# Shaping a nanobody against XisI

A phenylalanine in a loop of the target, XisI protein from Chloroflexota, marks a site shared with threonines, aspartates and nearby strands. The binder is a 124-residue nanobody. All structures and outcomes here are computed, so every effect on binding is a prediction rather than a measurement.

Target sequence: MDRIDDYVEVVRHAVADYANATTFQASTFFSQDDEHDIYSVIVVPDLPRPFPARVVVMARIVGENIVIDEDTTDRPLYEALLRRGIPREKIILAYAGEQPPASN

Starting nanobody: QVQLQESGGGLVQAGGSLRLSCAASGRGFSGYVMGWFRQAPGKEREFVAAISRSGGKTYDADSVKGRFAISRDNAKNTVYLQMNSLKPEDTAVYYCAAILPLFRPSLPELYIYWGQGTQVTVSS

This is the structural model for those sequences.
Amino acid sequence: MDRIDDYVEVVRHAVADYANATTFQASTFFSQDDEHDIYSVIVVPDLPRPFPARVVVMARIVGENIVIDEDTTDRPLYEALLRRGIPREKIILAYAGEQPPASN
Amino acid sequence: QVQLQESGGGLVQAGGSLRLSCAASGRGFSGYVMGWFRQAPGKEREFVAAISRSGGKTYDADSVKGRFAISRDNAKNTVYLQMNSLKPEDTAVYYCAAILPLFRPSLPELYIYWGQGTQVTVSS
């Protein structure tokens, strides 16, 4: 799994698995920006809305790295990426304070 | 819509025990992960414990591990916090809260419903 195009499909599928149109008192939606390689899941609460819509997980492909900007789950996205063959050194947990390499 | 009300707080000597209760009204209690948080004056709200929908999994903050036990009774729409070996640093307002199962239960900003809190004061 060395090609960046292969990583795009792996990341897209891994993030999309967090979307579930049927969840308890809220709905989740997958969203992507292919131009910038950004993949996310948003949760939107049912009416009346007891909390705002928010990002559940968000991953970006930046150069040769996968940057996880947000993960609010108790099943970390990076573990899902590891199971799908992404090497740990390619994954940057920005939400946990990890820094990407100085050069892309 | 879930409304939460804590009870069981009070004044207790160090080394003592208290049991907090959180009664839920409204619909859907059994669908939520339930948590306990606490806040001392001038401090950030701190995660204490959480329990899965079924009660089969619990989460404990390191500061209370081995001393506090969370439990729930879905038939009575109630969650409990048994607090043993209490220390003065456990003094705080304790809050019961509900969160969706998809979220990490230690993150207070993701909790949807909150009780009004109950004061626990541990004297030395």

Numbering runs sequentially along each chain, not by an antibody scheme. Each design mutates the nanobody and is compared with the reference, the best design so far.

## 1. What happens with tyrosine 32 to serine, phenylalanine 103 to glutamine and leucine 110 to asparagine?

By the model, this design is far less likely to bind and has no reliable placement. In the reference, CDR1's Tyr32 lies against target Phe24 and hydrogen-bonds to Gln25, while CDR3's Phe103 and Leu110 rest on target Arg54 and Thr72. All the replacements shed nonpolar surface, but none can be blamed individually.

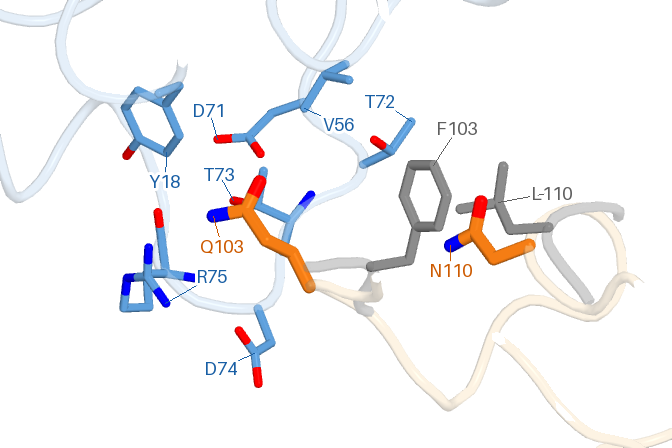
Phenylalanine 103 to glutamine and leucine 110 to asparagine are laid onto the earlier pose near target Val56 and Thr72, with old side chains gray, new ones orange and target residues blue. In every panel, a dashed line is a polar contact in that particular model; the description keeps to bonds found in a majority of the models.

## 2. What does glycine 31 to serine do?

The predicted chance of binding is about the same, and the reference stays. Gly31 in CDR1 only grazes target Phe24. Serine settles against the ring, apparently fitting without adding much.

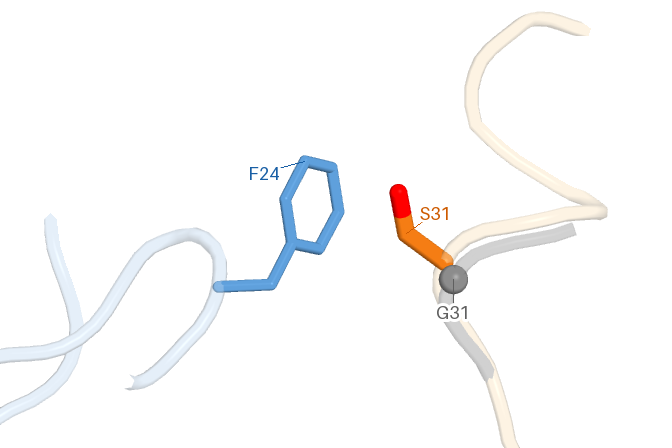
Glycine 31 to serine is shown beside target Phe24.

## 3. How does phenylalanine 103 to isoleucine fare?

The model rates it more likely to bind, making it the new reference. Phenylalanine contacts target Val43, Arg54 and Thr72, whereas isoleucine meets Val56. Binder Leu102 gains a backbone hydrogen bond with target Asp74 and Leu107 reaches Thr72, although Leu100 leaves Phe24. The compact, branched side chain may let CDR3 seat better.

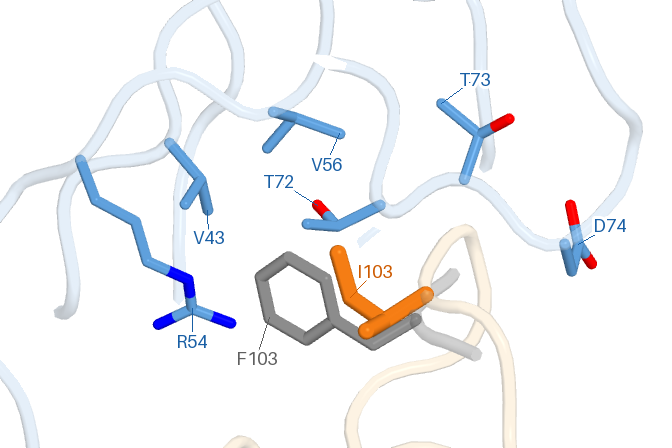
Phenylalanine 103 to isoleucine is shown among target Val43, Arg54, Val56 and Thr72.

## 4. What comes of leucine 110 to serine?

Binding becomes far less likely in the model, which cannot place the nanobody with confidence. Leu110 lies against target Arg54 and Thr72. Both are polar, but arginine's stem and threonine's methyl offer greasy surface that serine is probably too short and polar to cover.

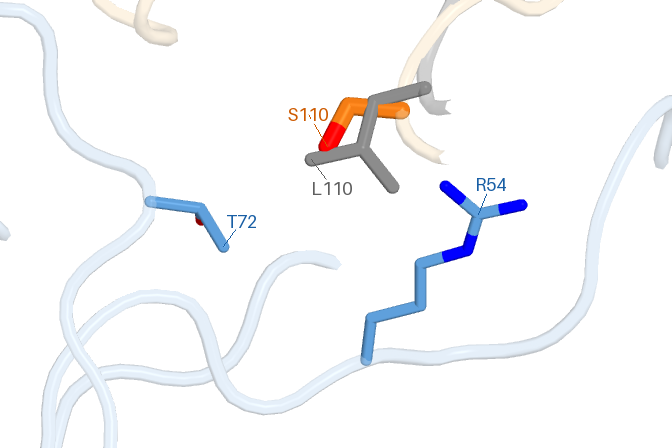
Leucine 110 to serine is shown with target Arg54 and Thr72.

## 5. What about glycine 31 to valine, arginine 53 to threonine and leucine 102 to methionine?

Together they leave the design far less likely to bind, by the model, with no dependable pose. In the reference, Gly31 and CDR2's Arg53 merely brush target Phe24 and Thr22, respectively, while Leu102 nestles against Tyr18, Val56 and Thr73. These contacts do not reveal which mutation is responsible.

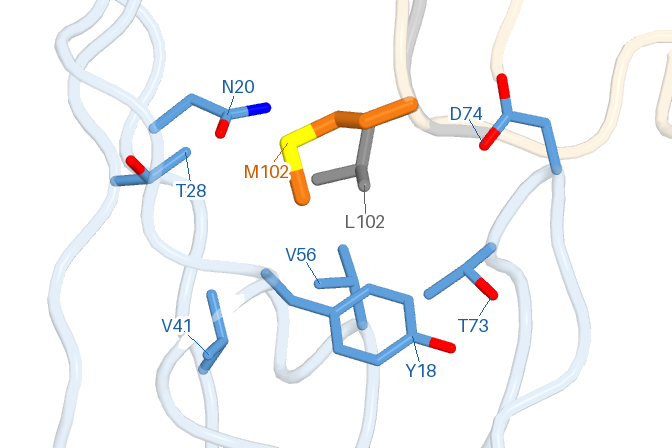
Leucine 102 to methionine is shown near target Tyr18, Thr28 and Val56.

## 6. How do leucine 100 to glutamine, leucine 102 to methionine and serine 106 to threonine combine?

This design is more likely to bind, according to the model, and becomes the reference. Gln100 keeps leucine's contact with target Phe51, adds Phe24 and hydrogen-bonds to that residue's backbone. Met102 retains target Tyr18 and the backbone bond to Asp74, trading Val56 and Thr73 for Ala21, Thr23 and Thr28. Binder Pro101 gains target Thr22, while position 106 makes no lasting contact before or after.

Glutamine's amide and methionine's flexible reach both plausibly help, but the credit cannot be divided. Methionine is evidently tolerated in this company.

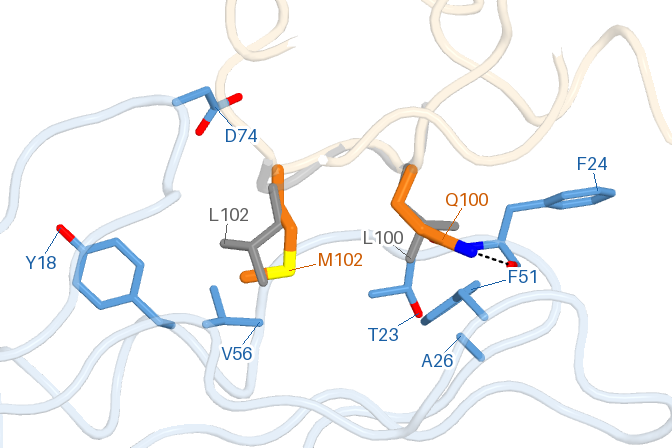
Leucine 100 to glutamine and leucine 102 to methionine are shown with target Tyr18, Thr23, Phe24 and Phe51.

## 7. What follows from proline 101 to leucine, isoleucine 103 to leucine and leucine 110 to asparagine?

The model finds binding far less likely and settles on no convincing arrangement. The mutations disturb Pro101 on target Thr22, Thr23 and Phe24, Ile103 on Val56, and Leu110 on Arg54 and Thr72. Another polar residue at 110 echoes design 4, though the other mutations could matter as much.

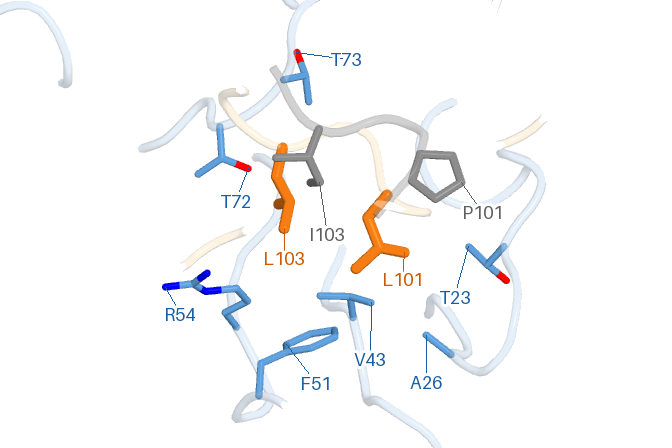
Proline 101 to leucine and isoleucine 103 to leucine are shown near target Thr23, Val43 and Thr72.

## 8. What is the effect of proline 108 to isoleucine?

It makes the nanobody more likely to bind in the model, and this design takes over as the reference. Neither residue at 108 touches the target consistently, but binder Ile103 gains contact with target Thr72. The effect is presumably indirect, perhaps because removing proline's ring lets CDR3 adjust.

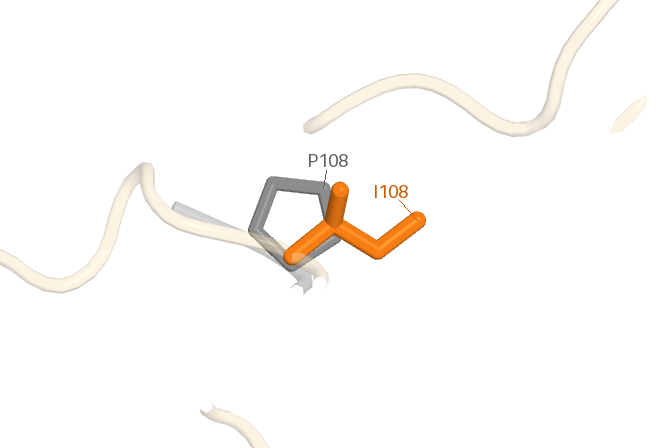
Proline 108 to isoleucine is shown, with no target residue close enough to draw.

## 9. And proline 101 to isoleucine?

Here the prediction is that binding is far less likely, and no trustworthy pose emerges. Pro101 sits against target Thr22 and Thr23. Isoleucine is also nonpolar, so the loss suggests that proline's particular shape or backbone restraint matters.

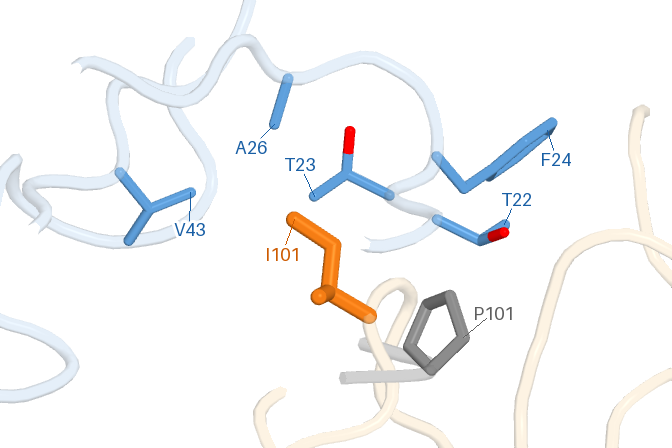
Proline 101 to isoleucine is laid onto the earlier pose beside target Thr22, Thr23 and Phe24.

## 10. Where does isoleucine 103 to serine lead?

It leads to a design that the model considers far less likely to bind. Isoleucine presses on target Val56 and Thr72, while serine only skims Arg54, Thr72, Thr73 and Asp74. Neighboring binder Met102 also loses target Thr23, Thr28 and Val56, suggesting that nonpolar bulk at 103 supports more than its own contacts.

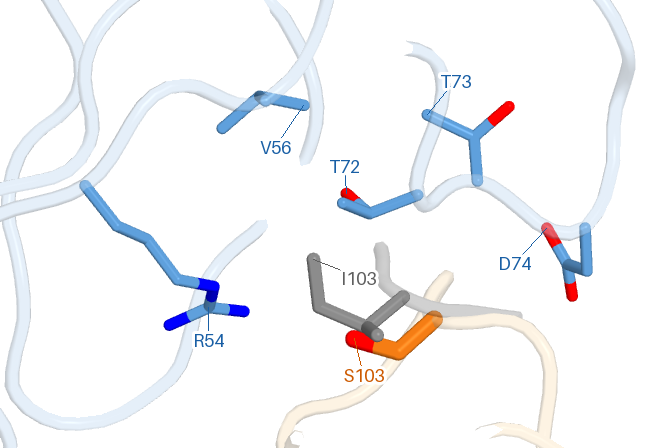
Isoleucine 103 to serine is shown among target Arg54, Val56 and Thr72.

## 11. How does isoleucine 112 to glycine turn out?

By the model, binding is far less likely. Ile112 in CDR3 rests on target Pro50 and Phe51, which glycine hardly reaches. Removing the side chain probably leaves these nonpolar rings uncovered and may also loosen the loop.

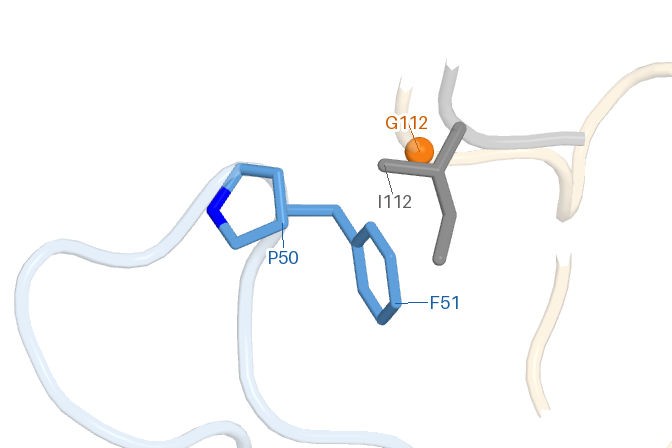
Isoleucine 112 to glycine is shown with target Pro50 and Phe51.

## 12. What does isoleucine 103 to arginine bring?

The nanobody is far less likely to bind, by the model, and its position becomes uncertain. A long, charged side chain seems ill suited to isoleucine's place against target Val56 and Thr72. Target Arg54 is nearby too and could repel it.

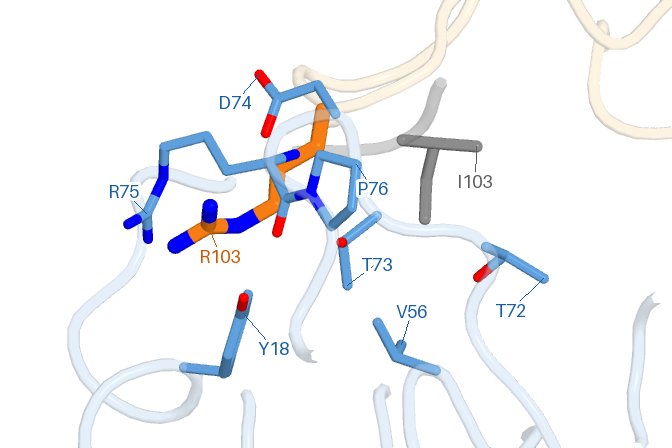
Isoleucine 103 to arginine is laid onto the earlier pose near target Val56, Thr72 and Asp74.

## 13. What results from proline 101 to threonine, arginine 104 to serine and leucine 107 to histidine?

No reliable complex results, and the model judges binding far less likely. In the reference, Arg104 forms a salt bridge with target Asp71 and hydrogen-bonds to the backbone of Asp71 and Thr73, while its own backbone pairs with that of Thr72. Serine cannot supply that charge or reach. However, Pro101 on target Thr22 and Thr23 and Leu107 on Thr72 change too, so arginine's share is unresolved.

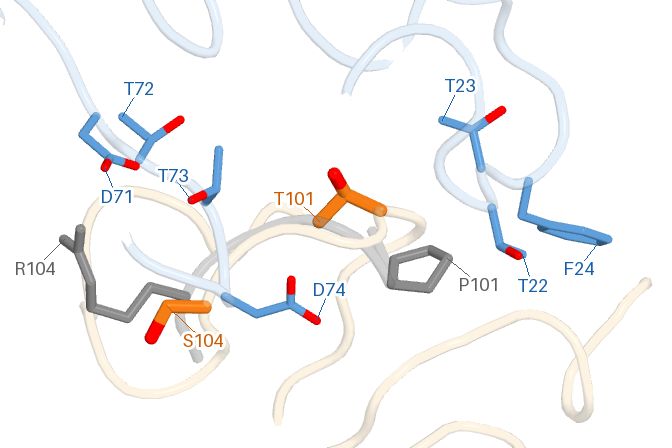
Arginine 104 to serine and proline 101 to threonine are laid onto the earlier pose near target Thr22, Thr23, Asp71 and Thr72.

## 14. How does glycine 31 to aspartate compare?

It is far less likely to bind than the reference, in the model's estimate. Aspartate leans on target Phe24, which glycine only grazes, and binder Ile103 loses target Val56. Since serine meets the same ring harmlessly in design 2, the cost may come from placing a negative charge against an aromatic side chain.

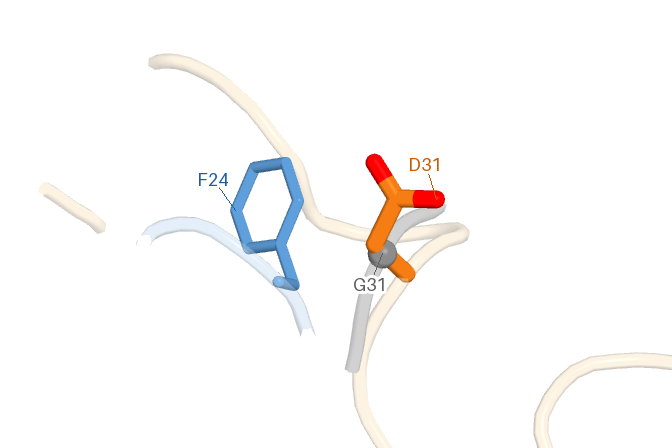
Glycine 31 to aspartate is shown beside target Phe24.

## 15. What happens with proline 101 to glycine?

Modeled binding is far less likely, with no well-defined pose. Glycine removes the ring that meets target Thr22 and Thr23 and frees the backbone. With both a larger and a smaller substitute faring poorly, proline probably helps hold CDR3 in shape.

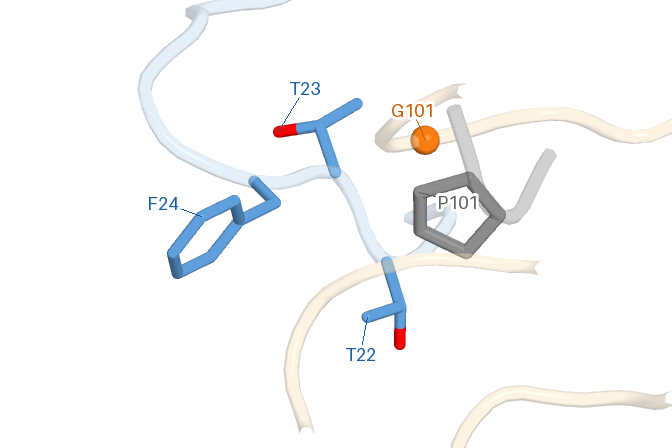
Proline 101 to glycine is laid onto the earlier pose by target Thr22, Thr23 and Phe24.

## 16. What does tyrosine 59 to tryptophan do?

The model sees about the same likelihood of binding, so the reference stands. CDR2's Tyr59 hydrogen-bonds to target Asp74 in the starting design but has no steady contact in the reference. Tryptophan makes none either, which may explain the indifference.

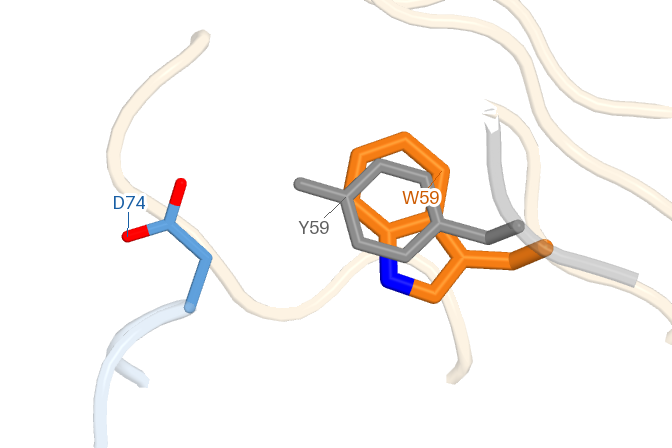
Tyrosine 59 to tryptophan is shown with target Asp74.

## What does this target want from a binder?

The best overall is design 8, carrying Gln100, Met102, Ile103, Thr106 and Ile108. The model places it confidently and finds it far more likely to bind than the starting nanobody.

Its sequence: QVQLQESGGGLVQAGGSLRLSCAASGRGFSGYVMGWFRQAPGKEREFVAAISRSGGKTYDADSVKGRFAISRDNAKNTVYLQMNSLKPEDTAVYYCAAIQPMIRPTLIELYIYWGQGTQVTVSS

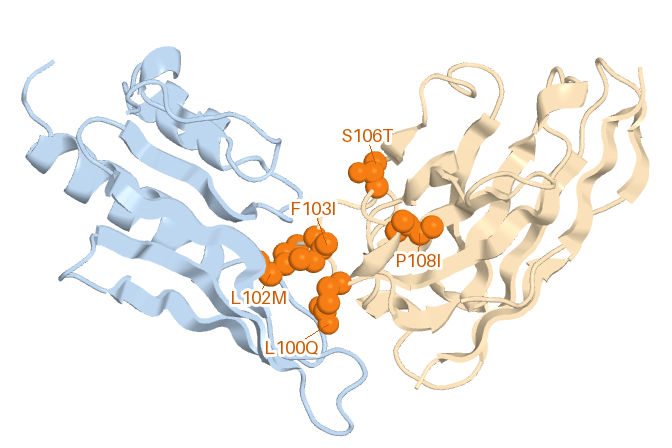
The whole final complex shows the target in pale blue and the binder in pale orange, with side chains that differ from the start as orange spheres.

The predictions favor an interface carried by CDR3. Single mutations support proline at 101 against target Thr22 and Thr23, and substantial nonpolar side chains elsewhere: isoleucine at 103 on Val56 and Thr72, leucine at 110 on Arg54 and Thr72, and isoleucine at 112 on Pro50 and Phe51. Isoleucine is also preferred to proline at 108, away from the target.

Other preferences rest on modeled contacts and combined mutations. Binder Gln100 offers an amide to the backbone of target Phe24, flexible Met102 spans Ala21, Thr23, Thr28 and Val56, and Arg104 pairs its positive charge with Asp71. Binder Tyr32, Leu107 and Tyr113 cover target Phe24, Thr72 and Pro50, respectively.

The predictions argue against replacing binder Pro101, putting serine or arginine at 103, shrinking 110 or 112, and placing aspartate at 31.